# Mutating a nanobody against a PadR domain

The target is a transcription regulator PadR N-terminal domain-containing protein from Alphaproteobacteria.

Target sequence: MKRNRPLSSQAQDLLAILASAPNDWCYGYELMKATGIKSGTLYPVLMRLDERGLLESKWTPPDVEGKPPRHAYRLTDAGLKAAREVKASSPTLTSFKEQTA

Starting nanobody, numbered sequentially along the chain: QVQLQESGGGLVQAGGSLRLSCAASGSSISDYYAGWYRQAPGKQREFVAISGNGKTMYAGSVKGRFTISRDNAKNTVYLQMNSLEPEDTAVYYCNVADDENEYWGQGTQVTVSA

The predicted pose of the binder on its target:
């Protein structure tokens, strides 16, 4: 509901992971694996990022026919800006650089 | 402190419906994200639905069939489950969470027979 600024460590981790591949759409289970965040914490944080305009989501068709569609997540332009500001103040995030090539 | 109690599970035939309830006590849940998760035998707990600040998200496997809602006057979260399939068989858990806290119920069994 509120624009409140302590940014939790879980939210920072999510921003960093999503910003490391900004053109790719990520799924919840991949985010849990990459961050160690459990689903009961992950989805509330995703909702908070979405309501702040930092995150966008869409339904994607599955790679395998007959499976249900997947809910995918990506940062908005505002989310990318926020992620850069977190990264600039948090050098421990350097290990997430450049996994897409 | 929030304590959660799920109810409304049971045995139902494929194509049927159930309504799960999650009664909260101790504190109001109006400022929490509320969600439903499920765990089938031999599988990891998986996300089903979440609600907060006028928005909802659903797992793809339940989209269009399940509806999360809440009644703040009763401090209760609901999951309406329609068009149930055998693959929906699981223990369903209610969860409420904010940035610092999360609380879980004990779970209620849903069994969908062919």
């Amino acid at each position: 509901m509120k624009r409140n600024r302590p940014l939790s460590s879980q939210a920072q981790d999510l921003l960093a992971i999503l910003a490391s591949a900004p053109n790719d759409w990520c799924y919840g289970y991949e985010l849990m694996k990459a961050t160690g965040i459990k689903s009961g914490t992950l989805y509330p944080v995703l909702m908070r990022l979405d309501e702040r305009g930092l995150l966008e989501s869409k339904w994607t068709p599955p790679d395998v026919e007959g499976k249900p569609p997947r809910h995918a997540y990506r940062l908005t332009d505002a989310g990318l800006k926020a992620a850069r500001e977190v990264k600039a103040s948090s050098p421990t995030l350097t290990s997430f650089k450049e996994q897409t090539a | 402190q929030v304590q959660l109690q799920e109810s409304g599970g049971g045995l139902v035939q494929a194509g049927g419906s159930l309504r799960l309830s999650c009664a909260a006590s101790g504190s109001s849940i109006s400022d929490y994200y509320a969600g439903w998760y499920r765990q089938a035998p031999g599988k990891q707990r998986e996300f089903v639905a979440i609600s907060g600040n006028g928005k909802t998200m659903y797992a793809g496997s339940v989209k269009g069939r399940f509806t999360i809602s809440r009644d703040n006057a009763k401090n209760t979260v609901y999951l309406q489950m329609n068009s149930l399939e055998p693959e929906d068989t699981a223990v369903y858990y209610c969860n409420v969470a904010d940035d610092e806290n999360e609380y879980w119920g004990q779970g209620t069994q849903v069994t969908v027979s062919a």

Nothing here is measured in a lab: every structure is a prediction, and each effect is judged from the computed interface.

## Tyr33→Met + Gly52→Pro + Tyr58→Arg

Problem: With the starting nanobody as the reference, what do one CDR1 mutation and two in CDR2 do?

Solution: They are expected to hurt badly, leaving no reliable binding pose. Binder Tyr33 packs against target Pro44, Met47 and Arg48 and hydrogen-bonds to Glu51, a bond methionine cannot replace. The other two positions only graze the target, though proline may strain the loop. The effects cannot be separated.

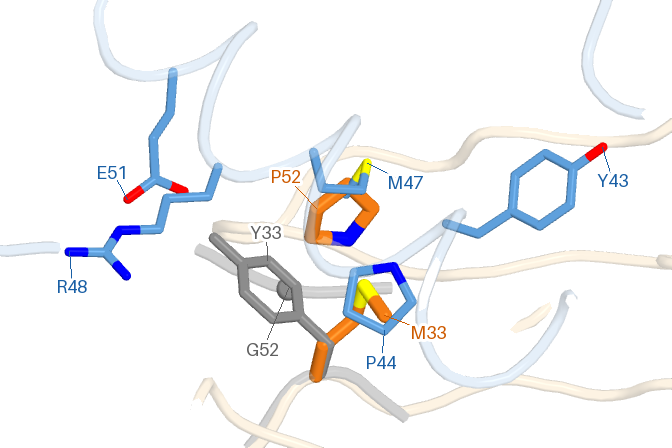
Tyr33→Met and Gly52→Pro on the reference pose near target Pro44, Met47, Arg48 and Glu51, with old side chains gray, new ones orange and target residues blue. The close-ups each come from a single predicted structure, whose polar contacts are dashed; the description keeps to bonds found in a majority of the models.

## Tyr33→Phe + Ile50→Gly + Ser51→Tyr

Problem: What if position 33 stays aromatic while two CDR2 neighbors change size?

Solution: This is expected to hurt greatly, and the model cannot place the nanobody with confidence. Phenylalanine lacks the hydroxyl for target Glu51, glycine removes a hydrophobic side chain resting on target Tyr43, Pro44 and Met47, and tyrosine may crowd binder position 51. Any could contribute.

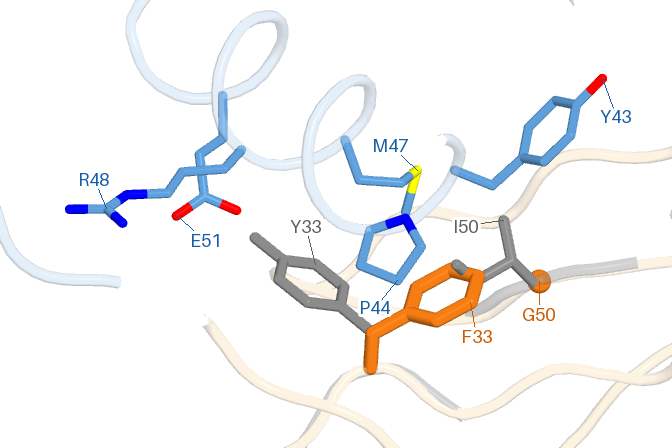
Tyr33→Phe and Ile50→Gly on the reference pose, beside target Tyr43, Pro44, Met47 and Glu51.

## Asn95→Tyr + Asp99→Asn

Problem: How does CDR3 respond to an added ring and a neutralized acid?

Solution: The pair is expected to hurt severely, with no dependable pose. Binder Asp99 forms a salt bridge with target Arg48, which neutral asparagine cannot do. Binder Asn95 only brushes target Gly40, but a tyrosine there may be too large.

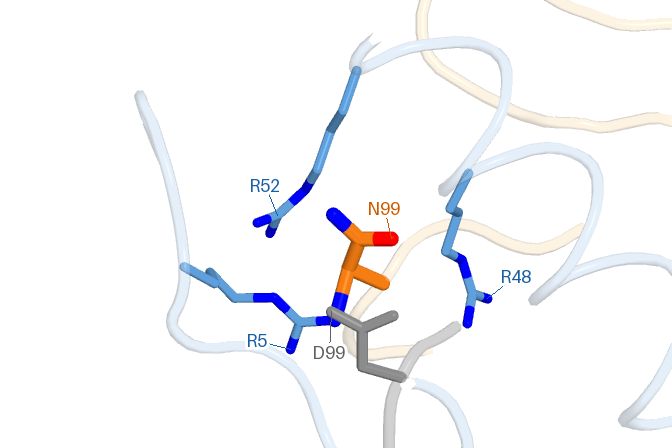
Asp99→Asn with target Arg5, Arg48 and Arg52.

## Tyr33→Phe + Met57→Asn + Glu100→Tyr

Problem: What follows from one mutation in each CDR?

Solution: Together they are expected to hurt a great deal, and the pose becomes uncertain. Binder Met57 lies against target Met47, His71 and Tyr73, a patch that short, polar asparagine probably covers poorly. The Tyr33 hydroxyl also goes, while binder Glu100 has no stable contact to lose.

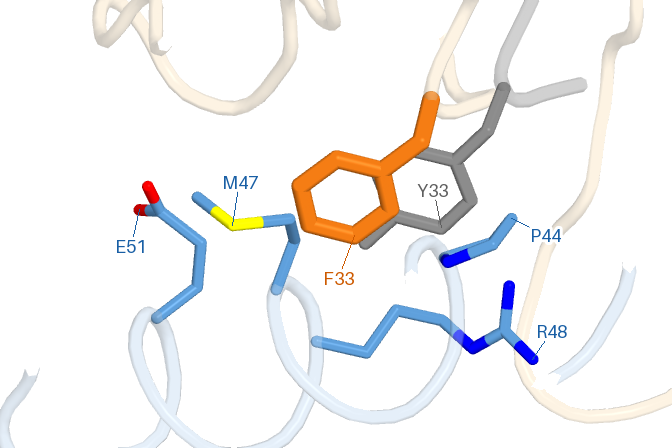
Tyr33→Phe among target Pro44, Met47, Arg48 and Glu51.

## Ser51→Asn

Problem: Does a slightly larger polar residue matter at this CDR2 position?

Solution: It is expected to make little difference, so the reference stays. Serine only grazes target Met47, and asparagine has no lasting contact. A salt bridge appears between binder Glu100 and target Arg5, without an overall gain.

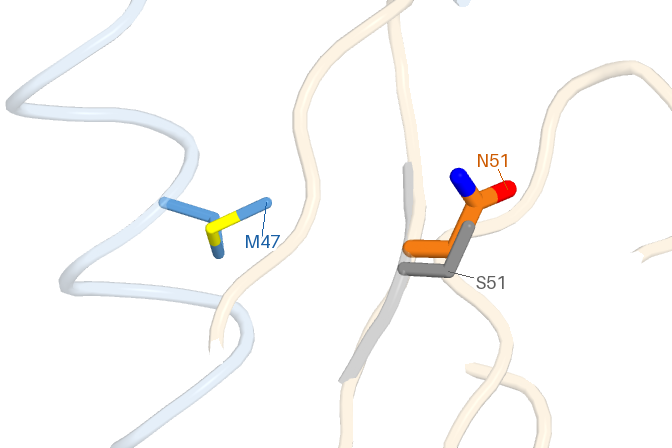
Ser51→Asn near target Met47.

## Asn95→His + Asp99→Trp

Problem: How do two aromatic side chains fare in CDR3?

Solution: They are expected to hurt heavily, and no trustworthy pose emerges. Tryptophan can stack against arginine, but it gives up the salt bridge to target Arg48. Histidine also adds bulk near target Gly40, so the cause stays open.

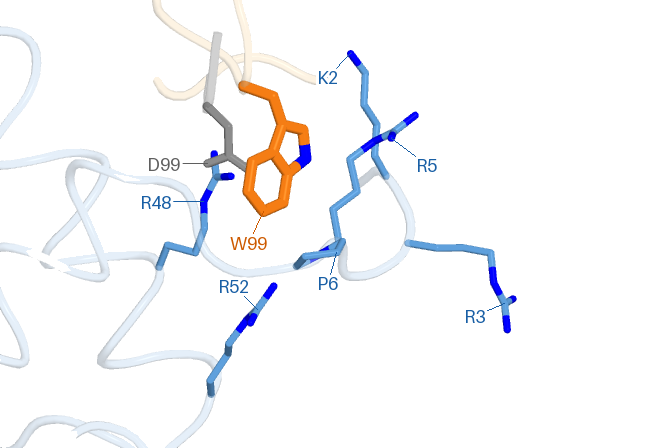
Asp99→Trp with target residues including Arg5, Arg48 and Arg52.

## Ile50→Asp + Asn53→Leu

Problem: What happens when CDR2 gains a charge at one position and loses polarity at another?

Solution: The variant is expected to hurt badly and has no convincing pose. Aspartate would bury a charge against target Tyr43, Pro44 and Met47, while leucine cannot keep binder Asn53's hydrogen bond to target Glu51. Either mismatch could be responsible.

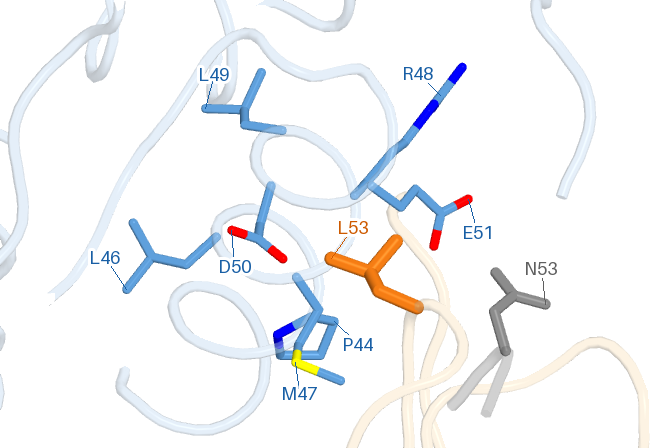
Asn53→Leu on the reference pose, near target Met47, Asp50 and Glu51.

## Gly52→Leu + Met57→Ile + Tyr58→Leu

Problem: What do three branched hydrophobic residues do for CDR2?

Solution: They are expected to hurt greatly, leaving the placement unresolved. Isoleucine is shorter and stiffer than methionine and may fit target Met47, His71 and Tyr73 less well. The binder also loses Gly52's flexibility and Tyr58's light touch on target Trp59 and His71.

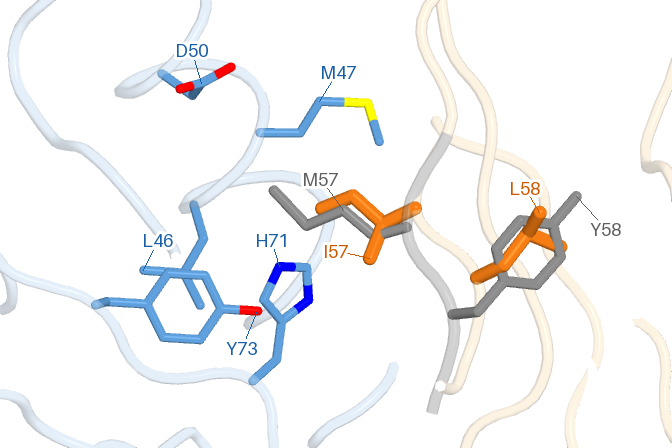
Met57→Ile and Tyr58→Leu beside target Met47, His71 and Tyr73.

## Gly52→Glu + Met57→Phe

Problem: And if CDR2 takes an acid and a ring at these positions?

Solution: This combination is expected to hurt severely, again without a credible pose. A rigid ring may not follow the surface that methionine covers, and glutamate may crowd the loop or be repelled by target Asp50 and Glu51.

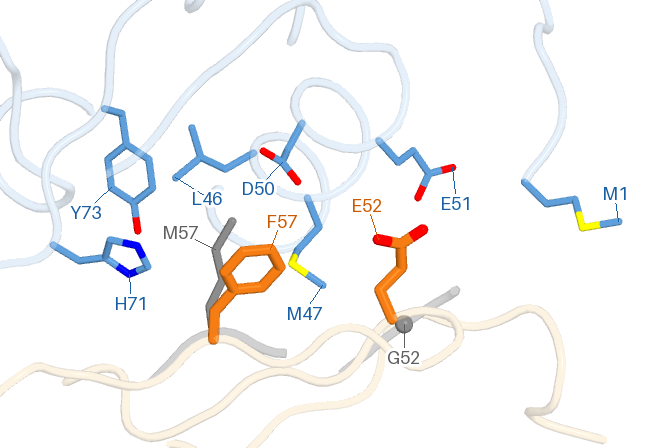
Met57→Phe and Gly52→Glu on the reference pose, with target Met47, Asp50, Glu51, His71 and Tyr73.

## Thr56→Trp

Problem: What does the largest side chain do on its own at this CDR2 position?

Solution: It is expected to help, and this variant becomes the reference. Threonine and tryptophan both merely graze target Met47, so the contacts do not explain the gain. An effect on the loop's shape is possible.

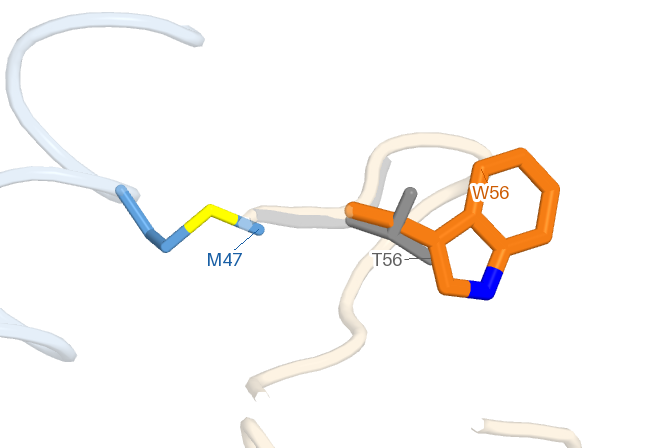
Thr56→Trp near target Met47.

## Tyr33→Ser + Glu102→Gln

Problem: With Trp56 in place, what comes of shrinking a CDR1 residue and neutralizing one in CDR3?

Solution: The pair is expected to help, and both mutations enter the reference. Serine keeps only the contact with target Pro44, while glutamine retains the hydrogen bond to target Thr41.

CDR2 seems to compensate. Binder Asn53 exchanges packing on target Glu51 for a backbone hydrogen bond, binder Lys55 gains contact with target Met47, and binder Met57 with target Asp50. Neither mutation can be credited alone, but Tyr33 is evidently dispensable here, so its loss need not explain the earlier setbacks.

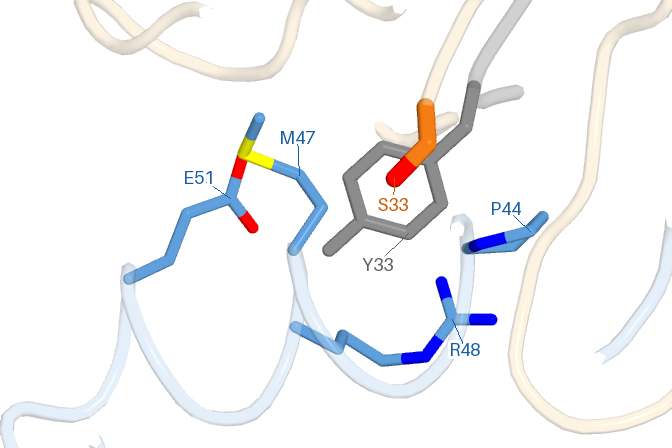
Tyr33→Ser facing target Pro44, Met47, Arg48 and Glu51.

## Lys55→Val + Asp99→Leu + Glu100→Ile

Problem: What if three charged residues across CDR2 and CDR3 become hydrophobic?

Solution: That is expected to hurt badly, and confidence in the pose disappears. Two salt bridges are removed, binder Lys55 to target Asp50 and binder Asp99 to target Arg48, along with binder Glu100's faint contact with target Arg5. Those target charges probably prefer charged partners.

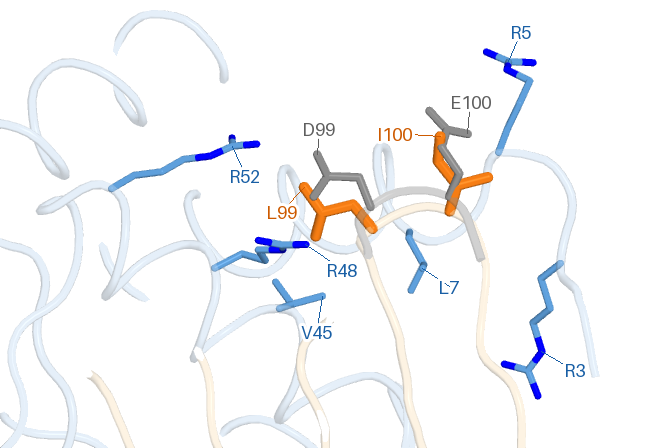
Asp99→Leu and Glu100→Ile with target residues including Arg5, Arg48 and Arg52.

## Ser51→Pro + Asp99→Lys

Problem: How do a proline in CDR2 and a charge reversal in CDR3 play out?

Solution: They are expected to hurt greatly, with no secure pose. Lysine would face target Arg48 with a like charge, and proline may distort the CDR2 backbone. Every Asp99 replacement so far fares poorly, though always alongside other mutations.

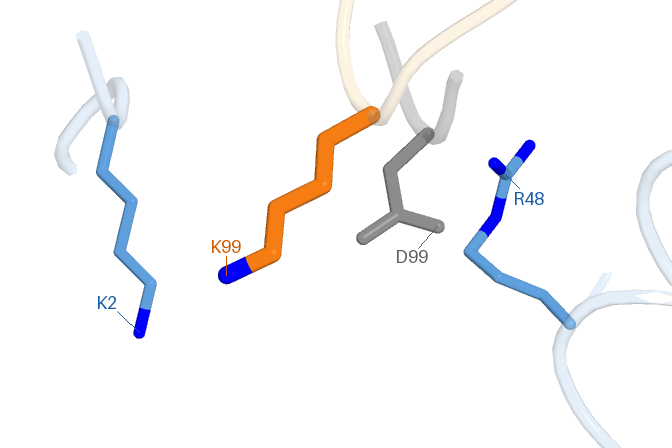
Asp99→Lys on the reference pose, with target Lys2 and Arg48.

## Ser51→Trp

Problem: What does tryptophan alone do at this CDR2 position?

Solution: It is expected to hurt severely. Like serine, it only skims target Met47, and the sole contact lost is binder Lys55's packing on target Glu51, too little to explain the drop. Since asparagine is tolerated, the large ring may be disturbing the nanobody's own structure.

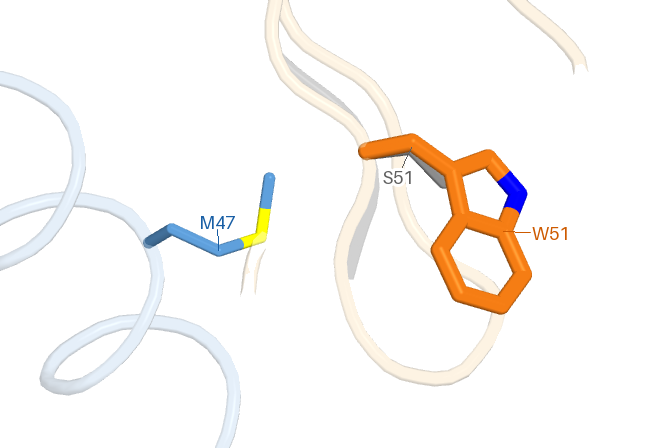
Ser51→Trp near target Met47.

## Trp56→Thr + Met57→Asp + Gln102→Glu

Problem: What happens when two positions revert and CDR2 gains an acid?

Solution: The set is expected to hurt heavily, leaving no reliable pose. Binder Met57 now covers target Leu46, Met47, Asp50, His71 and Tyr73, so aspartate would put a charge on a largely hydrophobic patch beside another acid. It is the likeliest cause, since the starting nanobody docks with Thr56 and Glu102, but the reversions may add to the loss.

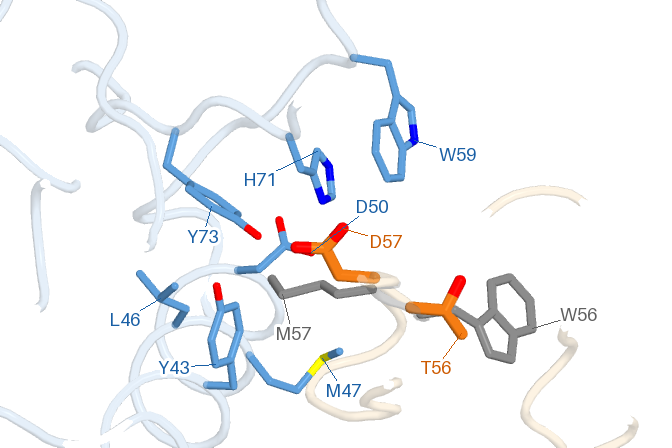
Met57→Asp and Trp56→Thr on the reference pose, with target Leu46, Met47, Asp50, His71 and Tyr73.

## Ser33→Tyr + Ser51→Ala + Gly54→Thr

Problem: What does restoring the CDR1 tyrosine do alongside two small CDR2 changes?

Solution: This is expected to help, and all three mutations join the reference. Binder Tyr33 packs against target Met1, Pro44, Met47, Arg48 and Glu51 and again hydrogen-bonds to Glu51. Binder Asn53 loses its backbone hydrogen bond there, and Lys55 its packing on target Met47. Binder Ala51 only grazes the target and Thr54 has no stable contact, so the tyrosine is the visible explanation, though it is not tested alone.

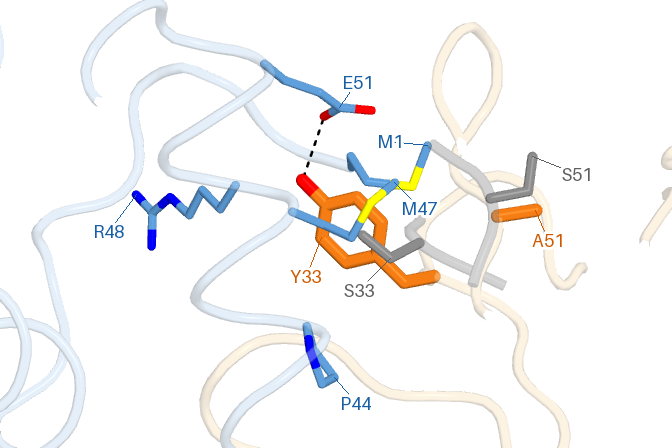
Ser33→Tyr and Ser51→Ala with target Met1, Pro44, Met47, Arg48 and Glu51.

## What the target asks of a binder

The last variant is the best overall, with a confidently modelled interface and a large predicted improvement over the start. Its net changes are Ser51→Ala + Gly54→Thr + Thr56→Trp + Glu102→Gln.

Final sequence: QVQLQESGGGLVQAGGSLRLSCAASGSSISDYYAGWYRQAPGKQREFVAIAGNTKWMYAGSVKGRFTISRDNAKNTVYLQMNSLEPEDTAVYYCNVADDENQYWGQGTQVTVSA

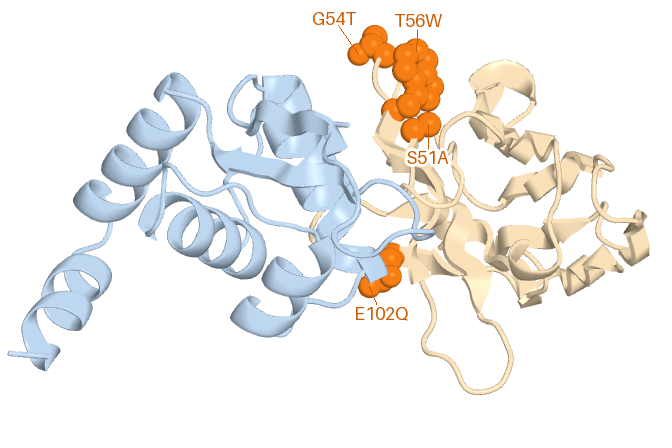
The final complex, with the target pale blue, the binder pale orange and side chains that differ from the start as orange spheres.

The predictions favor hydrophobic cover for the target helix carrying Tyr43, Pro44 and Met47, supplied by binder Phe47, Ile50, Ala97 and a flexible Met57 that also reaches target Leu46 and Tyr73. Tyrosine at binder position 33 combines packing with a hydrogen bond to target Glu51, although serine is workable in one setting.

Around this core, they favor matched charges and hydrogen bonds: binder Lys55 with target Asp50, binder Asp99 with target Arg48, and binder Gln102 with target Thr41. Tryptophan is favored at binder position 56 despite its minimal contact.

Other contacts go untested. Framework Tyr37 and Trp104 rest on target Gly40, binder Ser61 on target Pro68 and binder Lys63 on target Trp59, while the backbone of binder Ser30 and Asp31 hydrogen-bonds to target Met1.

The clearest thing to avoid is a bulky residue at binder position 51. The predictions also disfavor replacing binder Ile50, Gly52, Met57 or Asp99, though that evidence comes entirely from combined mutations.